# A nanobody against a helix and strand site on a DUF1064 protein

The site on this DUF1064 domain-containing protein from Burkholderiaceae posed a mixed chemical problem. A helix and neighbouring strands presented small nonpolar side chains among charged ones, along with backbone groups free to hydrogen bond. A binder had to cover the nonpolar surface without leaving polar groups buried and unpaired.

Target sequence: MQQLGRLPTGRMNKTEAAYAAVLAARLHAGEILWFRFEAHKLRLADNTFYTPDFTVITAAGQTEYHEVKGRWTDKARAKTKIAADQYPYRFIAIQRDGRHGWRVEDLTGRRW

Starting nanobody (VHH): EVQLVESGGGLVQPGGSLRLSCAASGFTYSDSLDSWVRQAPGKGLEWIGRIDSSGSTKYNPSLESLVTISRDNSKNTLYLQMNSLRAEDTATYYCARLDRYYSGGYLGFKLYWGQGTTVTVSS

Co-folded model of the target and the binder:
């Protein structure tokens, strides 16, 4: 069990590393094709950027950005929704839900 | 709450076979995904394979010819059959269960791990 946290932990916090284990399980199940921590930096405005925690490619070939929080604030939700309104990708809010659980909320914006 | 306990590990000779068990207690959801993973001494985790709720299996291509995953639903027990064992198969073997659930209009996941069982392949 201890060894599940062998992802590149120098940049992930504990909550992000624990969620990466869920993504790894889904990758091995074939539900997603690929994931990577902080793979993309998205421009929101002049000199304003957003780096989602995870980039995920689903089995259907869709790009999803997963943002992981232990607790979501209004400011954090607003930033993700701004990104979702500007980019034609799915944006997924992930919140820790008890010792073993994760709640998933789709914040995807306008259809393109 | 689901608990997973692996058993069946031990010392086995090269060329031998071994069947590992993972007993689950507590049911949470019908849409579960059961997996086997191993870790050799000093190495990272290596995924072996998985079985879904319909009984469909998928394996790590490098191990596919050597392993078989099955589940006995009446005993709530997951199995890993390993054949033609070699020294490089020496590892701690873990089972894992990923449950999906829906609550309050939200999708959620729960991931459970067993404590592991050690297999040593040696003359």
């Amino acid at each position: 069990m201890q060894q599940l946290g062998r992802l590149p932990t120098g940049r992930m916090n504990k909550t992000e590393a624990a969620y990466a284990a869920v993504l790894a399980a889904r990758l091995h199940a074939g539900e997603i094709l690929w994931f990577r921590f902080e793979a993309h930096k998205l421009r929101l405005a002049d000199n304003t950027f957003y780096t989602p925690d995870f980039t995920v490619i689903t089995a259907a070939g869709q790009t999803e950005y997963h943002e992981v929080k232990g607790r979501w604030t209004d400011k954090a939700r607003a930033k993700t929704k701004i990104a979702a309104d500007q980019y034609p990708y799915r944006f997924i809010a992930i919140q820790r839900d008890g010792r073993h659980g994760w709640r998933v909320e789709d914040l995807t914006g306008r259809r393109w | 709450e689901v608990q997973l306990v692996e058993s069946g590990g031990g010392l086995v000779q090269p060329g031998g076979s071994l069947r590992l068990s993972c007993a689950a207690s507590g049911f949470t959801y019908s849409d579960s995904l059961d997996s086997w993973v191993r870790q050799a001494p000093g190495k990272g985790l290596e995924w072996i394979g998985r079985i879904d709720s319909s009984g469909s299996t998928k394996y790590n291509p490098s191990l596919e010819s050597l392993v078989t995953i099955s589940r006995d639903n009446s005993k709530n027990t997951l199995y890993l059959q390993m054949n033609s064992l070699r020294a490089e198969d020496t590892a701690t073997y873990y089972c894992a269960r990923l449950d999906r659930y829906y609550s309050g209009g939200y999708l959620g996941f729960k991931l459970y791990w067993g404590q592991g069982t050690t297999v040593t392949v040696s003359s």

Every structure and effect reported here came from computational prediction, and none was measured. Residues are numbered sequentially along each chain, without an antibody numbering scheme. Each step applied one or two swaps to the template, meaning the best design up to that point.

In the starting model, the binder's CDR3 loop made most of the contacts. Its Leu107, Phe109 and Leu111 formed backbone-to-backbone hydrogen bonds with target Val104, Trp102 and His100, respectively.

## CDR3 along the target strand

The first step was L107I+F109P, and predicted engagement with the target faded. Besides its backbone bond, binder Phe109 had rested against target Val22, Arg26 and Val104. The variant could not be placed reliably. Proline lacks both an aromatic ring and a backbone NH, which could explain the loss, although the swap was not tested alone.

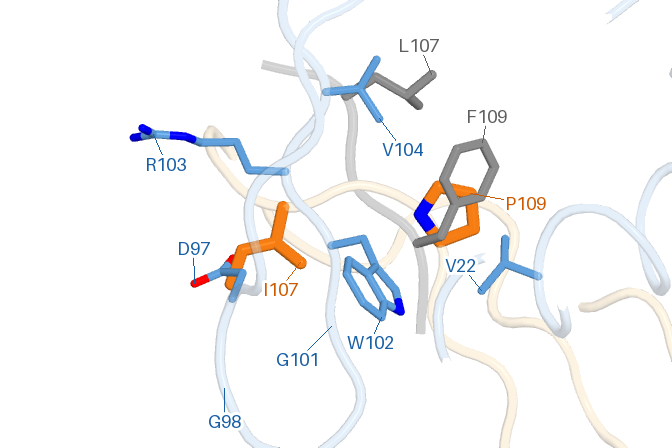
L107I+F109P laid onto the template's pose near target Val22, Trp102 and Val104, with old side chains in gray, new ones in orange and target residues in blue. These views use one predicted model apiece and draw its polar contacts as dashes; the discussion ignores those that don't recur across predictions.

What L107F+F109E did, basically, was reduce predicted binding. No dependable arrangement of the complex emerged. Glutamate at binder position 109 would put a charge where a ring had covered two target valines, a plausible penalty, but the bulkier residue at 107 may also have contributed.

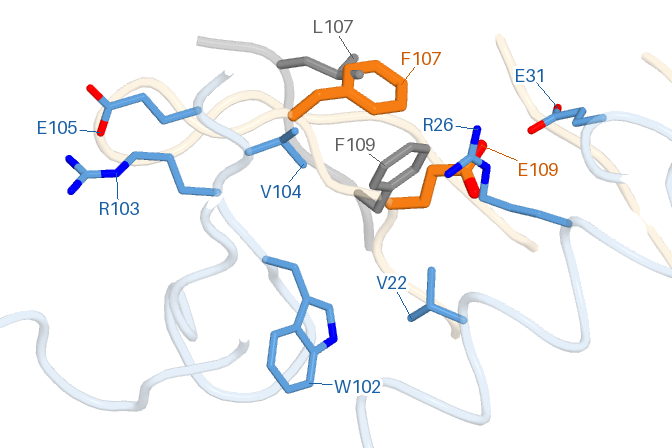
L107F+F109E superposed on the template's pose, with target Val22, Arg26, Glu31 and Val104.

Assessed for binding, the L98P variant was predicted to hold the target less strongly than the template. Binder Leu98, at the start of CDR3, had only grazed Val22, Ala25 and Arg26 on the target helix, yet the variant's placement became uncertain. Proline may have distorted the base of the loop as well as removing those light contacts.

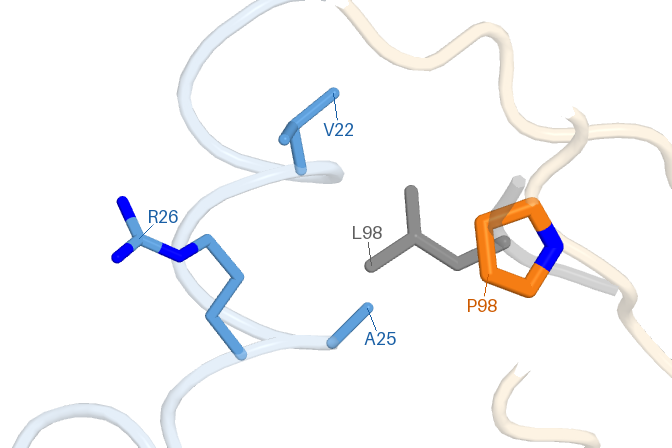
L98P laid onto the template's pose beside target Val22, Ala25 and Arg26.

In the prediction, Y101R+L111F seemed to bind less strongly than the template. Binder Tyr101 had hydrogen bonded to target Asp97, while binder Leu111 had sat against target Ala21 and Val22. Arginine could in principle pair with the aspartate, and phenylalanine might crowd the helix, but the model was too uncertain to show either.

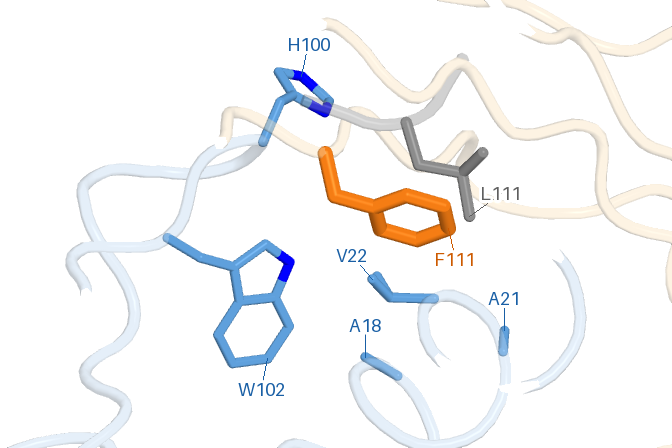
The L111F swap with target Ala21, Val22 and His100.

With L107I+K110N, predicted engagement remained about steady, and the template was kept. Binder Ile107 preserved the backbone bond to target Val104, while binder Asn110 only brushed target His100 and Gly101, where lysine had packed against the histidine. This tolerance of isoleucine suggested that proline had been the main problem in the first step.

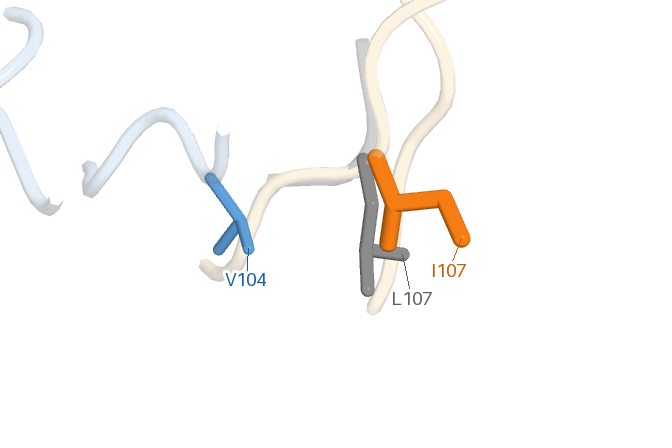
The L107I swap beside target Val104.

## The helix and the loop that follows it

The effect of L33I+F109Y was a large boost in predicted binding, and this variant became the template. In CDR1, Ile33 lay against target Ala29 as leucine had. Binder Tyr109 kept the ring packing and backbone bond of phenylalanine and added hydrogen bonds to target Arg26 and Glu31. A hydroxyl reaching the polar rim of a nonpolar patch was the likelier source of the gain, though the two swaps were not separated.

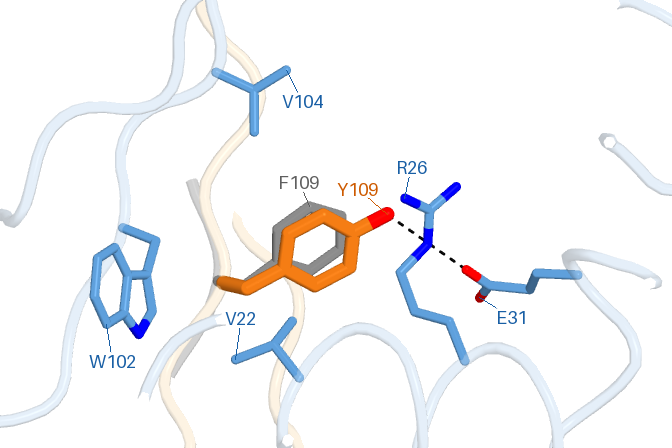
The F109Y swap among target Val22, Arg26, Glu31, Trp102 and Val104.

When K58N+L107V was assessed, its computed binding was far weaker than the template's. Lys58 in CDR2 had lightly touched target Leu27 and His28, and binder Leu107 in this template both bonded to and packed against target Val104. The variant had no trustworthy placement. Valine may have been too short for that packing, or the lysine may have mattered more than its contacts implied.

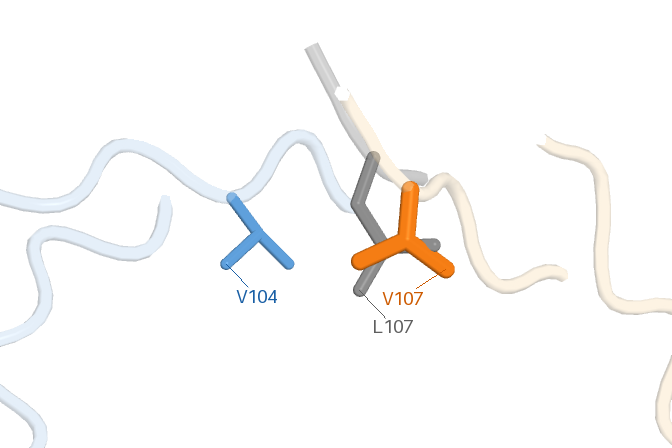
L107V laid onto the template's pose next to target Val104.

The R50S+R100N variant appeared, as modelled, to bind far less strongly than the template. Arg50 in CDR2 had leaned on target His28 and hydrogen bonded to its backbone, while Arg100 in CDR3 had formed a salt bridge with target Glu31. Short neutral replacements probably could not supply the same reach or charge, and no clear binding mode remained.

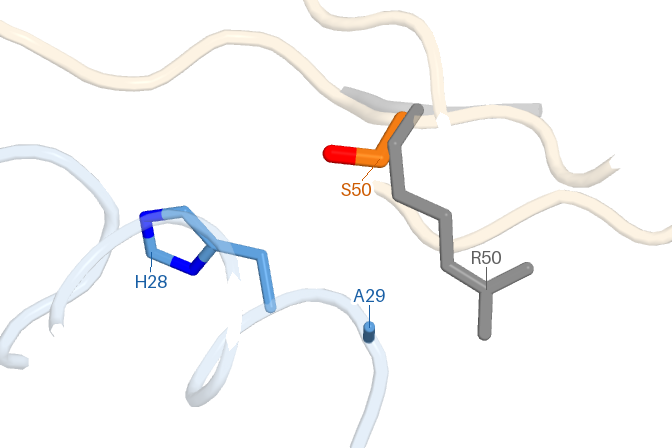
R50S superposed on the template's pose, with target His28 and Ala29.

Predicted engagement faded sharply with L98T+Y109L. Binder Leu98 had packed against target Ala25, and binder Tyr109 had spanned the target's helix and strand. Leucine at 109 could not make the tyrosine's side-chain hydrogen bonds, and threonine at 98 offered less nonpolar surface. Either might explain why the complex was no longer well defined.

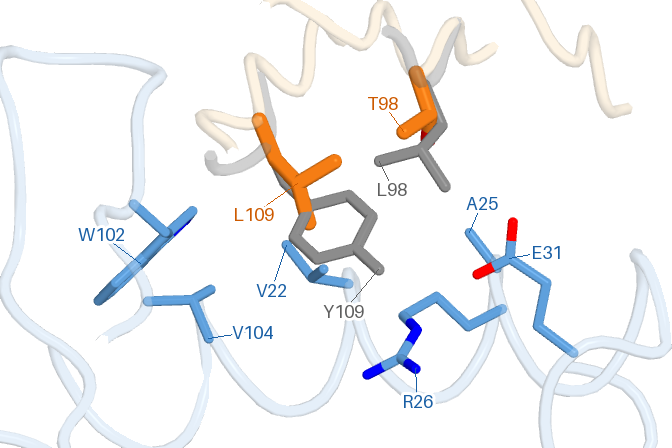
L98T+Y109L laid onto the template's pose near target Val22, Ala25, Arg26 and Glu31.

## The strand face and the end of CDR3

What Y102D+G108Y did was boost predicted binding, and both swaps entered the template. Binder position 102 had no consistent target contact before or after. Binder Gly108 had only skimmed target Trp102 and Arg103, whereas Tyr108 lay against target Asp97 and Arg103, plausibly because a flat ring suits the surface of an arginine. Elsewhere, binder Leu111 gained a further backbone hydrogen bond to target His100, and binder Tyr101 lost its bond to target Asp97.

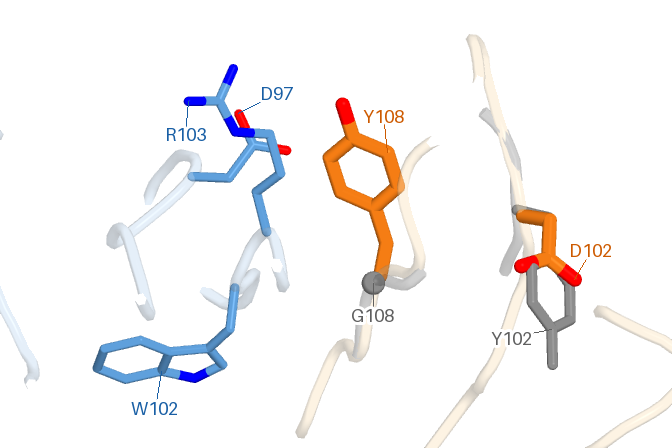
Y102D+G108Y with target Asp97, Trp102 and Arg103.

On assessment, L111V+Y112T was expected to bind far less strongly than the new template. Binder Leu111 had covered target Ala21 and Val22 while bonding to target His100, against which binder Tyr112 also rested. The variant's position was unresolved. Two smaller, beta-branched residues probably left this end of the interface underfilled, though their separate costs were unknown.

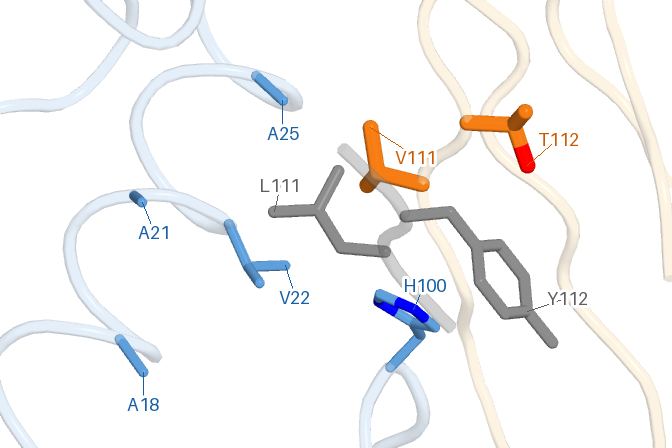
L111V+Y112T near target Ala21, Val22 and His100.

The Y108G variant seemed, by prediction, to bind far less strongly than the template. Restoring glycine removed the ring that had covered target Asp97 and Arg103, and the binder no longer docked convincingly. Because binder Asp102 was still present, this step pointed to Tyr108 as the source of the earlier gain, perhaps through loop stiffness as well as packing.

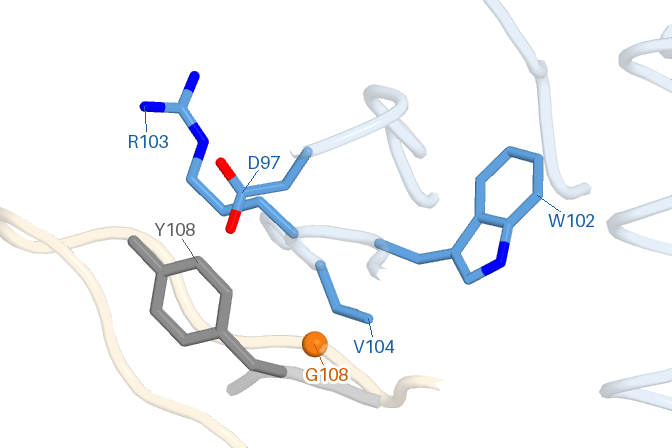
Y108G laid onto the template's pose beside target Asp97, Trp102 and Arg103.

## Around the end of the helix

With I33D, predicted engagement intensified, and the swap was carried into the template. Binder Ile33 had packed against target Ala29, which Asp33 hardly reached. Packing of binder Leu98 on target Val22 and of binder Lys110 on target Gly101 also disappeared. The contacts therefore did not explain the improvement.

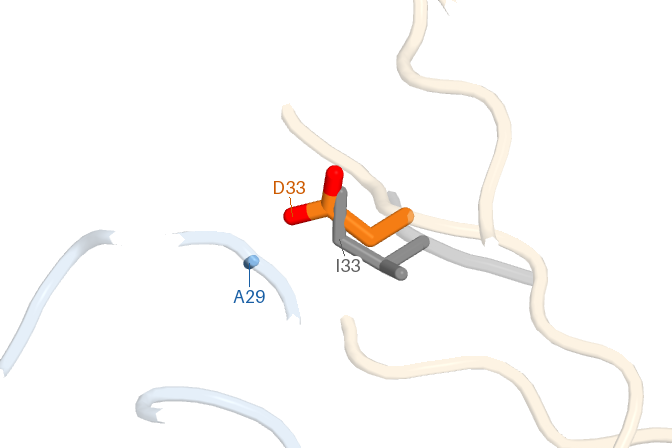
The I33D swap beside target Ala29.

The effect of K58S+K110N was a large reduction in predicted binding. Binder Lys58 had skirted target Leu27 through Gly30, while serine only brushed His28, and binder Asn110 gave up firm packing on target His100. The hydrogen bond from binder Arg50 moved from the backbone of target Ala29 to that of His28, and binder Asp33 ended up near the like charge of target Glu31. Since K110N had been tolerated in an earlier template, suspicion fell on the loss of Lys58, whose positive charge may have offset that repulsion.

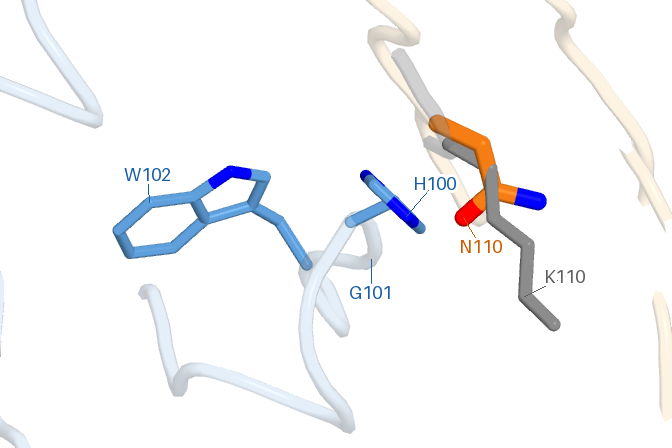
The K110N swap with target His100, Gly101 and Trp102.

Assessed next, L98D had far weaker computed binding than the template. Binder Leu98 had rested on target Ala25, and the variant found no reliable placement. An alanine methyl group offers a carboxylate nothing in return for the water it must shed, a likely reason for the loss.

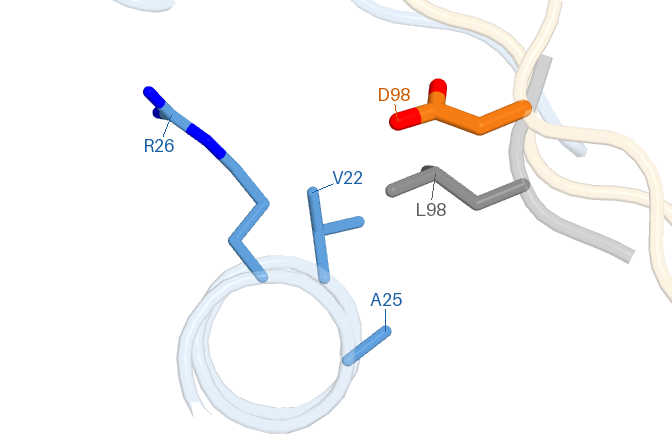
The L98D swap facing target Val22, Ala25 and Arg26.

It seemed from the model that L98K also bound far less strongly than the template. The leucine that had covered target Ala25 was again gone, and the binding mode was uncertain. With both charges disfavored, as were proline and the pair containing threonine, binder position 98 apparently needed a sizeable nonpolar side chain on an undistorted backbone.

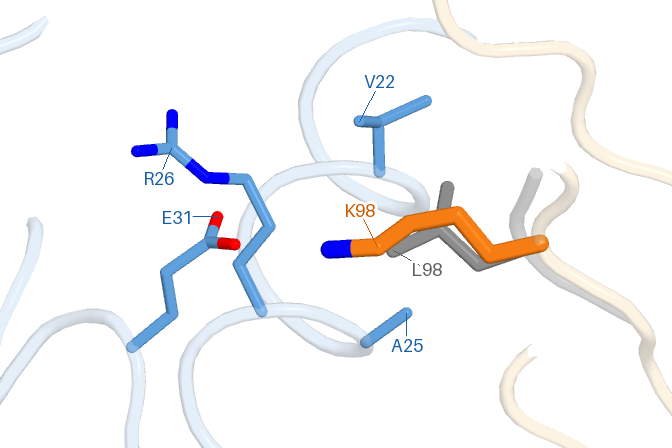
L98K laid onto the template's pose near target Ala25, Arg26 and Glu31.

## The two flanks of the site

Predicted engagement fell steeply with Y106R+Y108P. Binder Tyr106 had lain against target Arg103 and Glu105, and binder Tyr108 against target Asp97 and Arg103. No credible complex formed without the two rings. The new arginine may have been repelled by the target's, and proline may have disturbed the backbone pairing on either side.

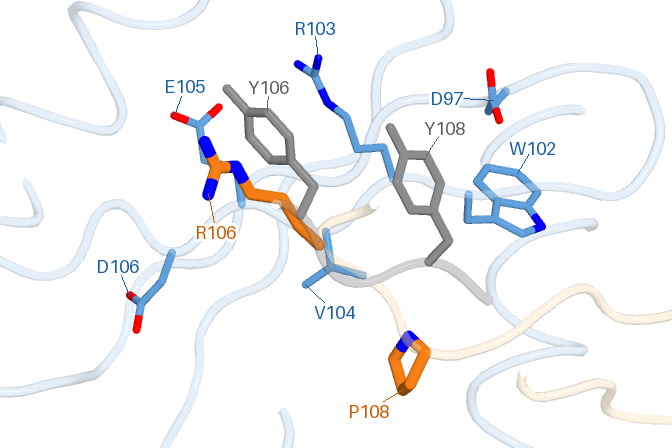
Y106R+Y108P superposed on the template's pose, with target Asp97, Arg103 and Glu105.

What R50I did was reduce predicted binding. Binder Arg50 had packed against target Ala29 and hydrogen bonded to its backbone. Isoleucine packed against target His28 and Ala29, but its side chain could not make that bond. Binder Lys58 took over bonding to the Ala29 backbone, apparently without making up the difference.

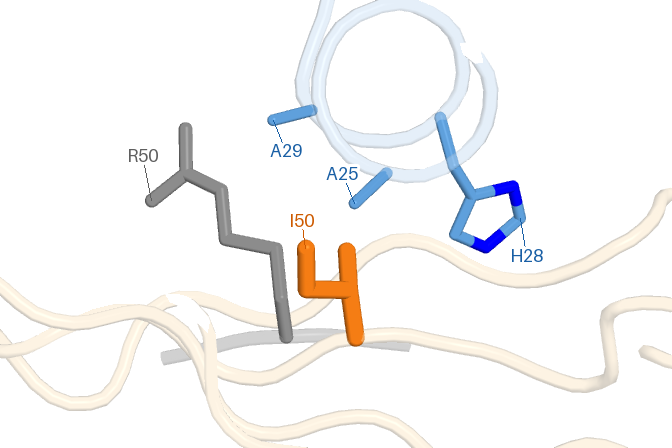
The R50I swap with target Ala25, His28 and Ala29.

When Y106F+Y108F was assessed, it was predicted to bind about as strongly as the template, which stayed in place. Binder Phe106 still covered target Arg103 and Glu105, and binder Phe108 still covered target Asp97 and Arg103. At these positions the rings appeared to do the work, with little need for hydroxyls.

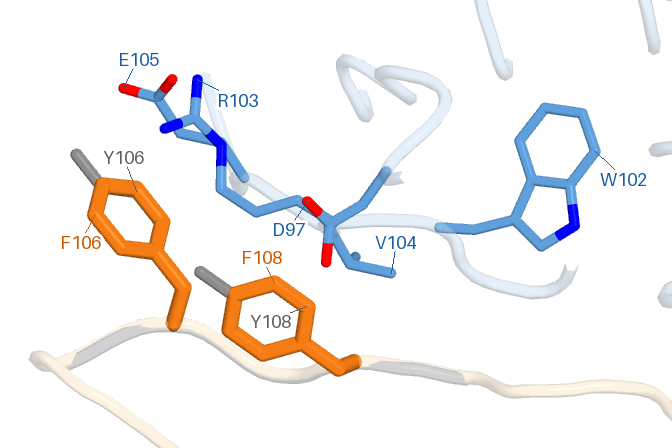
Y106F+Y108F beside target Asp97, Arg103 and Glu105.

## The interface as a whole

The best design was the template established by I33D. It differed from the start by L33D+Y102D+G108Y+F109Y and was predicted to bind far more strongly.

Final sequence: EVQLVESGGGLVQPGGSLRLSCAASGFTYSDSDDSWVRQAPGKGLEWIGRIDSSGSTKYNPSLESLVTISRDNSKNTLYLQMNSLRAEDTATYYCARLDRYDSGGYLYYKLYWGQGTTVTVSS

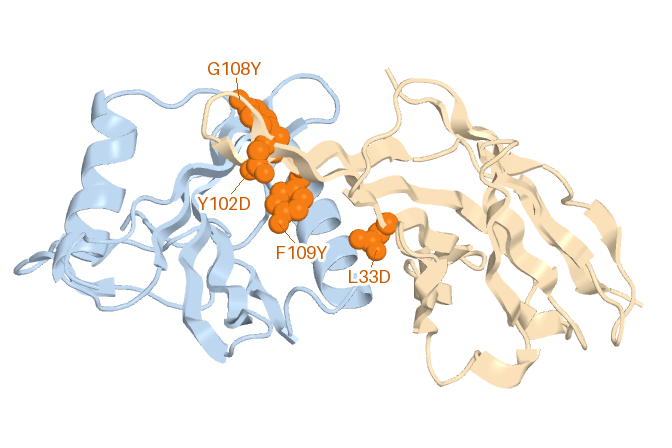
The whole final complex, with the target in pale blue, the binder in pale orange and side chains that differ from the start as orange spheres.

The predictions favored a CDR3 that paired its backbone with the target through binder positions 107, 109 and 111. Tyrosine suited position 109, where it covered target Val22 and Val104 and hydrogen bonded to target Arg26 and Glu31. At binder positions 106 and 108, either tyrosine or phenylalanine served around target Arg103. Leucine was preferred at binder position 98 against the helix, and paired swaps supported keeping binder Leu111 and Tyr112, with leucine or isoleucine at 107.

Near the end of the target helix, the models favored polar binder residues: Arg50 to reach the target backbone, and aspartate over isoleucine at 33, for reasons the contacts left open. The case for binder Lys58, and for binder Arg100 opposite target Glu31, rested on paired swaps only. The changes to avoid, by these predictions, were charge or proline at binder position 98, glycine at 108, and combinations that put proline into the paired stretch of CDR3 or stripped it of its aromatic rings.